Editing a nanobody against an XRE family regulator

The starting design is a nanobody of 116 residues that sits against a helical, largely acidic surface of an XRE family transcriptional regulator from Actinomycetes. All structures and binding outcomes here are model predictions, not experimental findings.

Target: MTPEQISATRRLVGLTADQLGEKLSINPRTIRGWESGKYSPGPSALEALLDVRATHDVDFESCLEVAKGGDSVSFPEGDGDRPNGWWLAIAARVIDRYPSATFHWV

Starting nanobody: EVQLVESGGGQVETGGSLRLSCQASGSTSRIRAMAWFRQRPGKEREFVATILLSNGSTTYGSSVKGRFTISRDNAKSTVYLQMNSLKPEDTAVYYCYAYRLSAPSWGQGTQVTVSS

Backbone model:
């Protein structure tokens, strides 16, 4: 993955560098180094990043099915594993497909 | 491309158990996650369980947590859904789902019917 692809992936899943660092147990400085091109992720770190993306896409598919049916999409409240930015990124992806979709925090 | 074939569906009484299988074929080395979704009569397709193929990490929908277990056999390119303590509300078509970065793949579904 290029520095630009890493940065785009992190932003797609709605995490800050600090939040991604917490999720991967990696120093946020290292994540910023990946995105600037100063460092490259090793095979293990790349797999972990791709797993974060896969987890987000499964959550997205679940929310997309609710929106397709015309129901308001429920987001869970207060989660250190999936912070608010994670769910707002889901909302952006759902709206791209269904512009009239609505959301609520539970 | 990836093709998914579900099996193991059928009819069972309340409190019973079933084990679903989903075998993936084709370009299976690029699958990162596999999941089960279900569609109950008159309802939208809903998430049941997922497993990350890299490390075996699992996540469950709240209505099935503690009763259902997703597992994998990477050598056979197969995931399983063990369904215990089945309830009439579990009656649905169960779909296998495979995530790849390029495009998801869906199975054709297998019917599970839980009688009272």
């Amino acid at each position: 993955m290029t520095p630009e692809q890493i940065s785009a992936t992190r932003r797609l899943v709605g995490l800050t560098a600090d939040q991604l660092g917490e999720k991967l147990s990696i120093n946020p400085r290292t994540i910023r180094g990946w995105e600037s091109g100063k460092y490259s992720p090793g095979p293990s770190a790349l797999e972990a990043l791709l797993d974060v993306r896969a987890t987000h896409d499964v959550d997205f598919e679940s929310c997309l099915e609710v929106a397709k049916g015309g129901d308001s999409v429920s987001f869970p409240e207060g989660d250190g594993d999936r912070p608010n930015g994670w769910w707002l990124a889901i909302a952006a992806r759902v709206i791209d497909r269904y512009p009239s979709a609505t959301f609520h925090w539970v | 491309e990836v093709q998914l074939v579900e099996s193991g569906g059928g009819q069972v009484e309340t409190g019973g158990s079933l084990r679903l299988s989903c075998q993936a074929s084709g370009s299976t080395s690029r699958i990162r996650a596999m999941a089960w979704f279900r569609q109950r009569p008159g309802k939208e397709r809903e998430f049941v369980a997922t497993i990350l193929l890299s490390n075996g990490s699992t996540t469950y929908g709240s209505s099935v947590k503690g009763r259902f277990t997703i597992s994998r056999d990477n050598a056979k390119s197969t995931v399983y859904l063990q369904m215990n303590s089945l309830k009439p509300e579990d009656t649905a078509v169960y779909y296998c789902y495979a995530y790849r970065l390029s495009a998801p793949s869906w199975g054709q579904g297998t019917q599970v019917t839980v009688s009272s």

Residues are numbered sequentially along each chain, without an antibody numbering scheme. At one end of the interface, binder R32 in CDR1 forms salt bridges with target E47 and D51, hydrogen bonds to the E47 backbone and lies against L50. From CDR2, binder L52 and S54 meet target D51, and binder T50 touches target V58. From CDR3, binder Y99 covers target A54 and D57, and binder Y97 rests on target E61. The framework residues F37, E44, R45, F47 and W106 face the target's stretch from V58 to G69.

Every edit is to the binder, and each mutant is made from and compared with the parent, the best design so far.

What does S54Y in CDR2 do? It is predicted to weaken binding. The serine hydrogen bonds to target D51, whereas the tyrosine mutant has no reliable pose. Tyrosine keeps a hydroxyl, but perhaps holds it too far out to serve the same carboxylate.

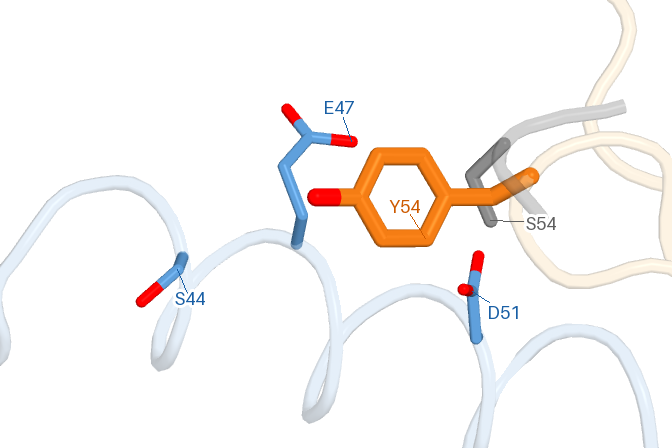
S54Y beside target S44, E47 and D51, with the old side chain gray, the new one orange and target residues blue. Throughout, dashed lines are the polar contacts of just the one model drawn; only those that persist from model to model count as bonds in the text.

How does T50Y, also in CDR2, fare? The calculation strongly disfavors it. The threonine lies against target V58, and with tyrosine the model cannot settle on a placement. A large ring may not fit so close to the helix.

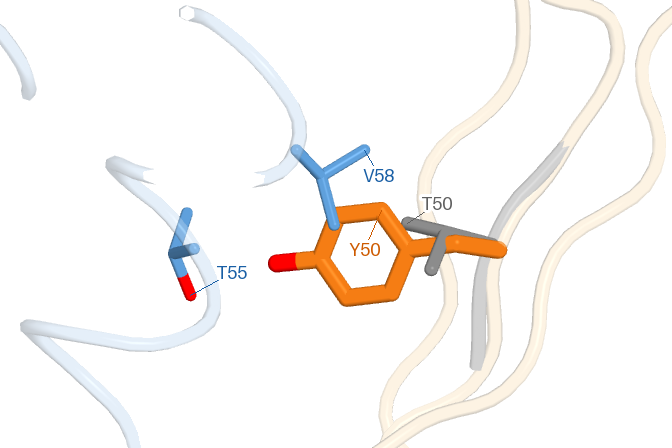
T50Y laid onto the parent's pose, with target T55 and V58.

What follows from R32H in CDR1? By the model, this mutant is less likely to bind. Arginine reaches the acidic target residues E47 and D51, and the histidine mutant's pose is uncertain. A short, mostly neutral ring plausibly gives up those salt bridges without supplying a good substitute.

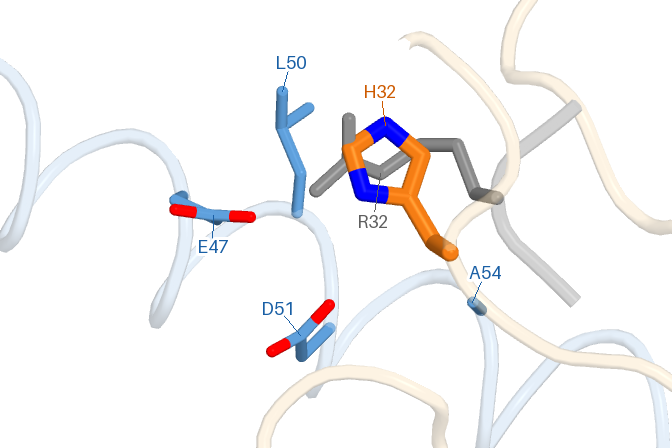
R32H with target E47, L50, D51 and A54.

What about T50I+L52Q in CDR2? The pair is predicted to weaken binding greatly. In the parent, these positions touch target V58 and D51, respectively, but the mutant gives no dependable pose. One site becomes greasier and the other more polar, and their effects cannot be separated.

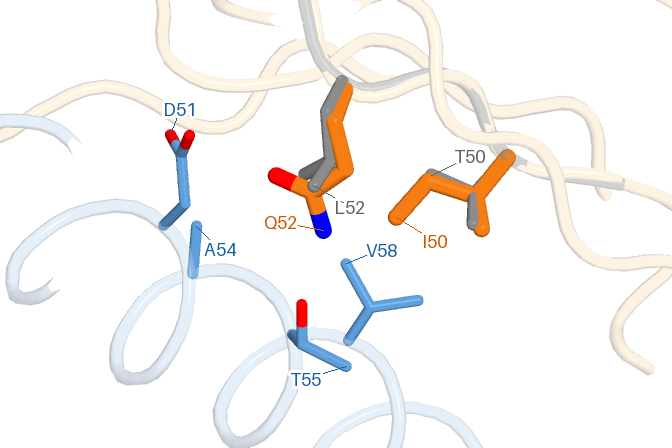
T50I+L52Q laid onto the parent's pose, with target D51, A54, T55 and V58.

How does the model judge L101N in CDR3? The edit is predicted to strengthen binding, and the mutant becomes the parent. The leucine only grazes target L50 and R53, and the asparagine makes no lasting contact. No new interaction explains the gain, though a polar residue may suit a mostly exposed loop position.

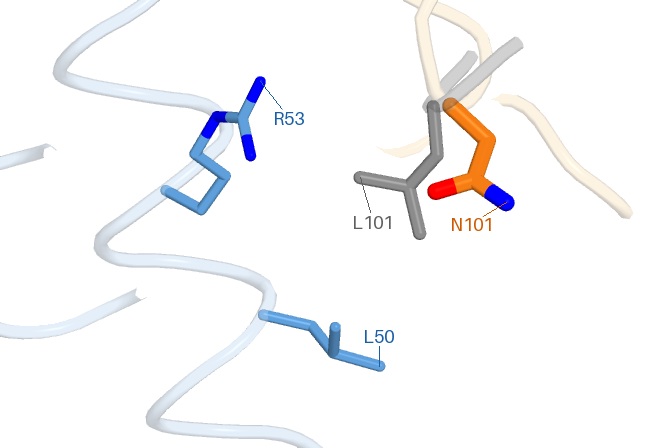
L101N with target L50 and R53.

What happens with T50A+S54Y in CDR2? This mutant is much less likely to bind, by the model. The edits remove the threonine that touches target V58 and the serine that bonds to target D51, and no trustworthy pose emerges. S54Y is disfavored alone in the starting design, so the loss cannot simply be assigned to alanine.

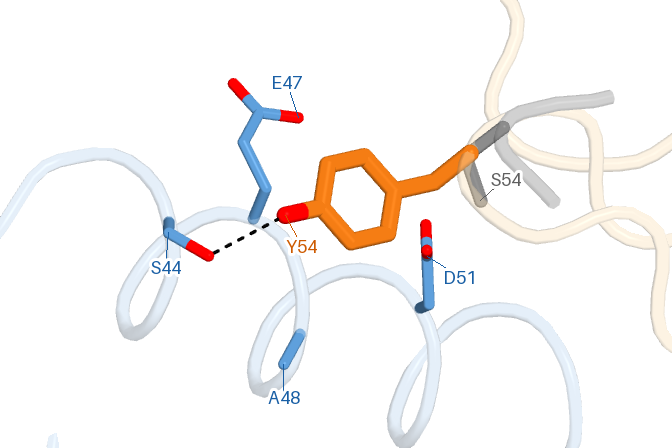
The S54Y edit of T50A+S54Y, with target S44, E47, A48 and D51.

What is the effect of Y97K in CDR3? It is disfavored by the calculation. Lysine forms a salt bridge with target E61, where tyrosine rests, but the pose shifts. Binder Y99 gains contact with target V58 and E61, while binder R32 loses its bond to the target E47 backbone, and binder F37 and E44 leave target S62 and G69. An exposed salt bridge apparently does not repay the loss of the ring and the rearrangement.

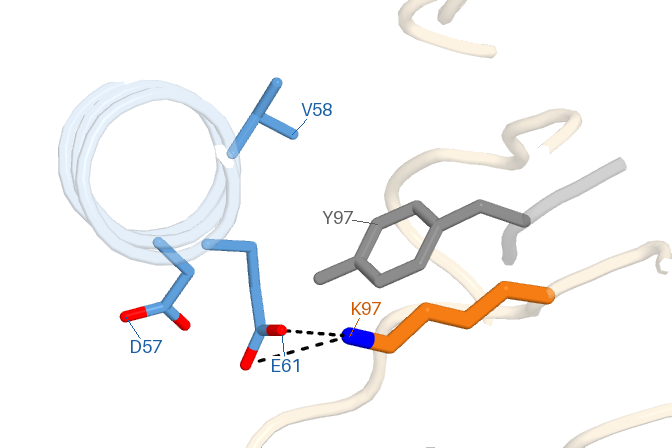
Y97K with target D57, V58 and E61.

Where does A33I in CDR1 lead? The calculation favors it, and it is carried forward. Alanine hardly reaches target A54 and V58, while isoleucine sits against both, probably filling a gap over this nonpolar patch. Binder R45 gains a backbone hydrogen bond with target E65. Binder Y97 gains contact with target V58 and takes over from binder Y99 in bonding to target D57, while binder T50 eases away from target V58.

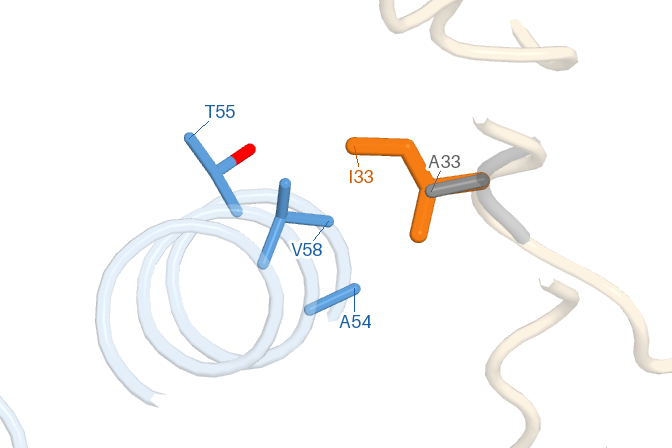
A33I with target A54, T55 and V58.

How does L52I in CDR2 compare? Binding is predicted to weaken. Both isomers lie against target D51, but binder R45 loses its backbone hydrogen bond with target E65. The local contacts do not explain the result; branching nearer the backbone may subtly change how the binder sits.

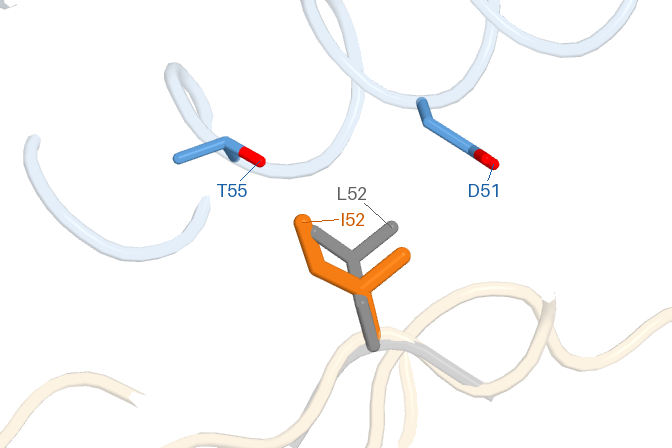
L52I with target D51 and T55.

What comes of R32N+T50S, spanning CDR1 and CDR2? The model makes this mutant more likely to bind, and it becomes the parent. Arginine's salt bridges with target E47 and D51 and its contact with L50 give way to an asparagine that hydrogen bonds to D51 and touches target A54. Binder T50 only brushes target V58, and serine has no steady contact. Binder S54 now meets target E47, and binder E44 meets target E65. Neither edit can take the credit alone, but a positive charge at position 32 is evidently dispensable in this combination.

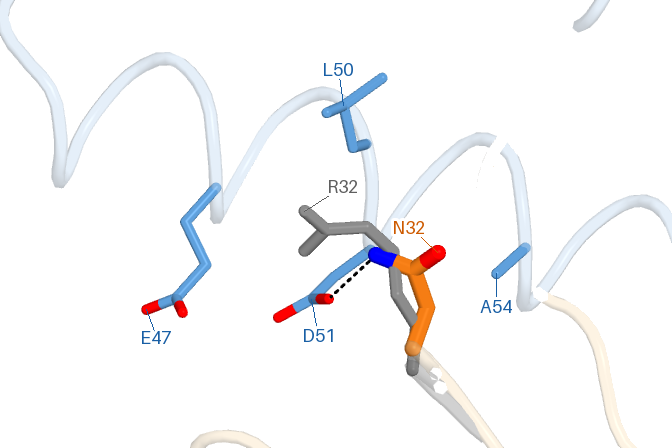
The R32N edit of R32N+T50S, with target E47, L50, D51 and A54.

What does S54H in CDR2 bring? Predicted binding is about unchanged, so the parent stays. Like serine, histidine touches target E47 and hydrogen bonds to target D51. Binder N32 gains contact with target L50, while binder F37 loses target V58. The position seems to tolerate a ring if the hydrogen bond survives.

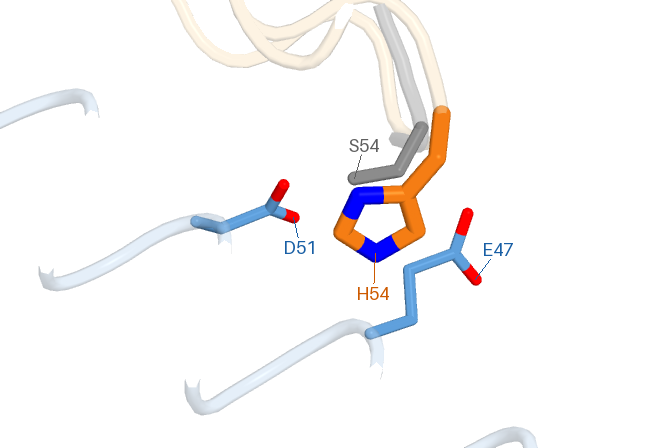
S54H with target E47 and D51.

And L52F in CDR2? It is heavily disfavored by the calculation. Leucine fits against target D51, but the phenylalanine mutant cannot be placed with confidence. Together with L52I, this suggests that shape matters here more than hydrophobicity alone.

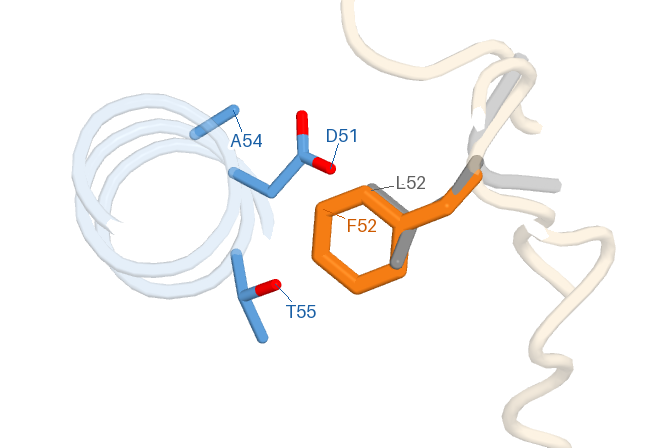
L52F with target D51, A54 and T55.

What does the model make of I33T in CDR1? The edit is predicted to weaken binding sharply. Threonine keeps contact with target A54 but no longer reaches V58. Binder N32 also loses its hydrogen bond to target D51, binder F37 its contact with target V58, and binder R45 its salt bridge with target E65. Since alanine also does less well than isoleucine, nonpolar bulk here likely steadies the wider interface.

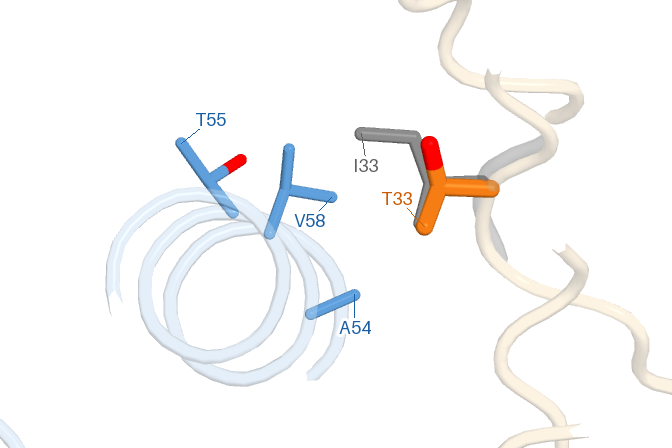
I33T with target A54, T55 and V58.

How does S54Q+Y99W, in CDR2 and CDR3, turn out? By the model, binding becomes far less likely. In the parent, binder S54 meets target E47 and D51, while binder Y99 hydrogen bonds to target R53 and covers A54 and D57. The mutant has no reliable pose. Both side chains grow, and either could be responsible.

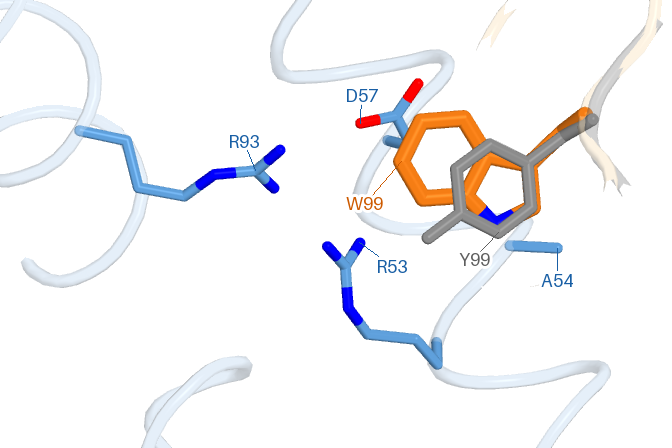
The Y99W edit of S54Q+Y99W laid onto the parent's pose, with target R53, A54, D57 and R93.

What about L52I+S54Q, both in CDR2? The calculation disfavors the pair by a wide margin. Isoleucine still touches target D51, but glutamine only skims target E47, A48 and D51, without serine's hydrogen bond. The pose shifts, and binder R45 loses its salt bridge with target E65. L52I is unfavorable alone in an earlier parent, and the missing hydrogen bond may add to that cost.

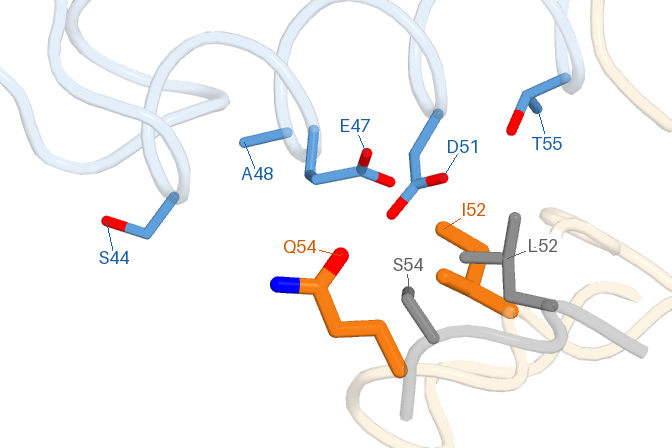
L52I+S54Q with target S44, E47, A48, D51 and T55.

What results from Y99G+P104S in CDR3? The pair is predicted to strengthen binding and is kept. Glycine gives up tyrosine's contacts with target R53, A54 and D57. Proline grazes target D57 and E61, and serine grazes only E61. Binder N32 gains contact with target L50, while binder Y97 loses its bond to target D57. These contacts do not account for the gain. A less bulky, more flexible loop might let the rest settle, but neither edit is tested alone.

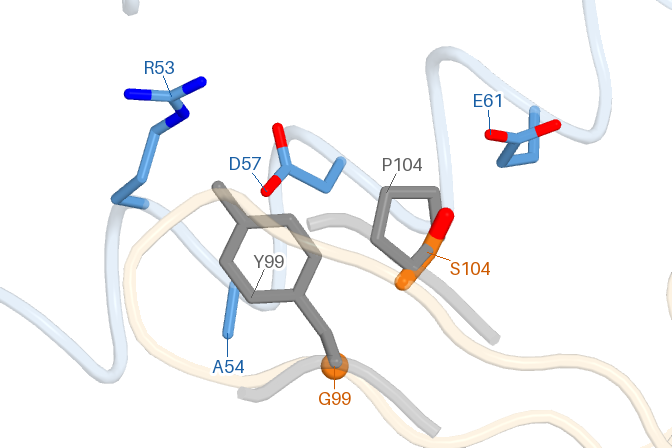
Y99G+P104S with target R53, A54, D57 and E61.

What does Y97S in CDR3 do? This mutant is less likely to bind, by the model. Tyrosine lies across target V58 and E61, whereas serine holds no steady contact. Binder S102 gains a backbone hydrogen bond with target D57, but binder E44 loses contact with target E65. As with lysine, the loss of the broad ring is the likely cost.

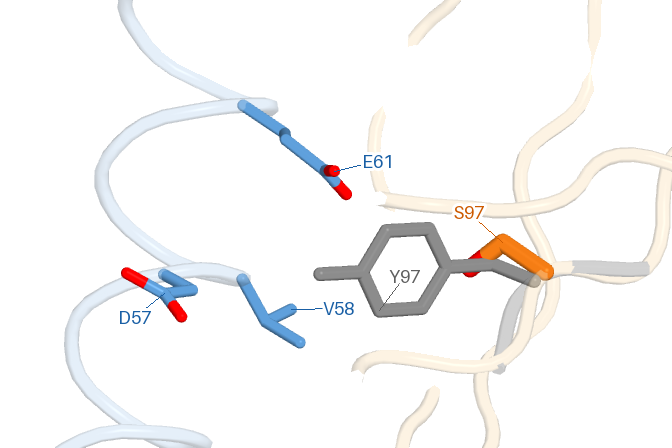
Y97S with target D57, V58 and E61.

The best design overall carries R32N+A33I+T50S+Y99G+L101N+P104S. It is predicted to bind much more strongly than the starting design, and its interface is modelled with confidence.

Final nanobody: EVQLVESGGGQVETGGSLRLSCQASGSTSRINIMAWFRQRPGKEREFVASILLSNGSTTYGSSVKGRFTISRDNAKSTVYLQMNSLKPEDTAVYYCYAGRNSASSWGQGTQVTVSS

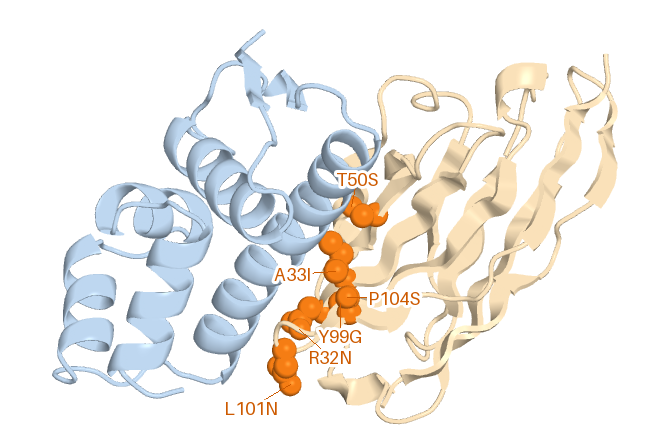
The final complex, with the target pale blue, the binder pale orange and the side chains that differ from the start as orange spheres.

For this target, the predictions favor close packing around its A54 and V58, with hydrogen bonds to its D51. Binder position 33 does best with the nonpolar bulk of isoleucine, and position 97 with tyrosine across target V58 and E61. Around target D51, they favor leucine at binder 52, serine or histidine at binder 54, and asparagine at binder 32, tested only alongside serine at 50. The unedited framework completes the interface: binder F37, F47 and W106 lay aromatic rings along target V58, E61 and S62, while binder E44 and R45 meet target E65, the arginine through a salt bridge.

Small or polar residues suit binder 99, 101 and 104, although the edits at 99 and 104 are favored only as a pair. The predictions argue against tyrosine at binder 50 or 54, histidine at 32, isoleucine or phenylalanine at 52, a smaller side chain at 33, and lysine or serine at 97. Acidic as this surface is, an added salt bridge does not by itself improve predicted binding.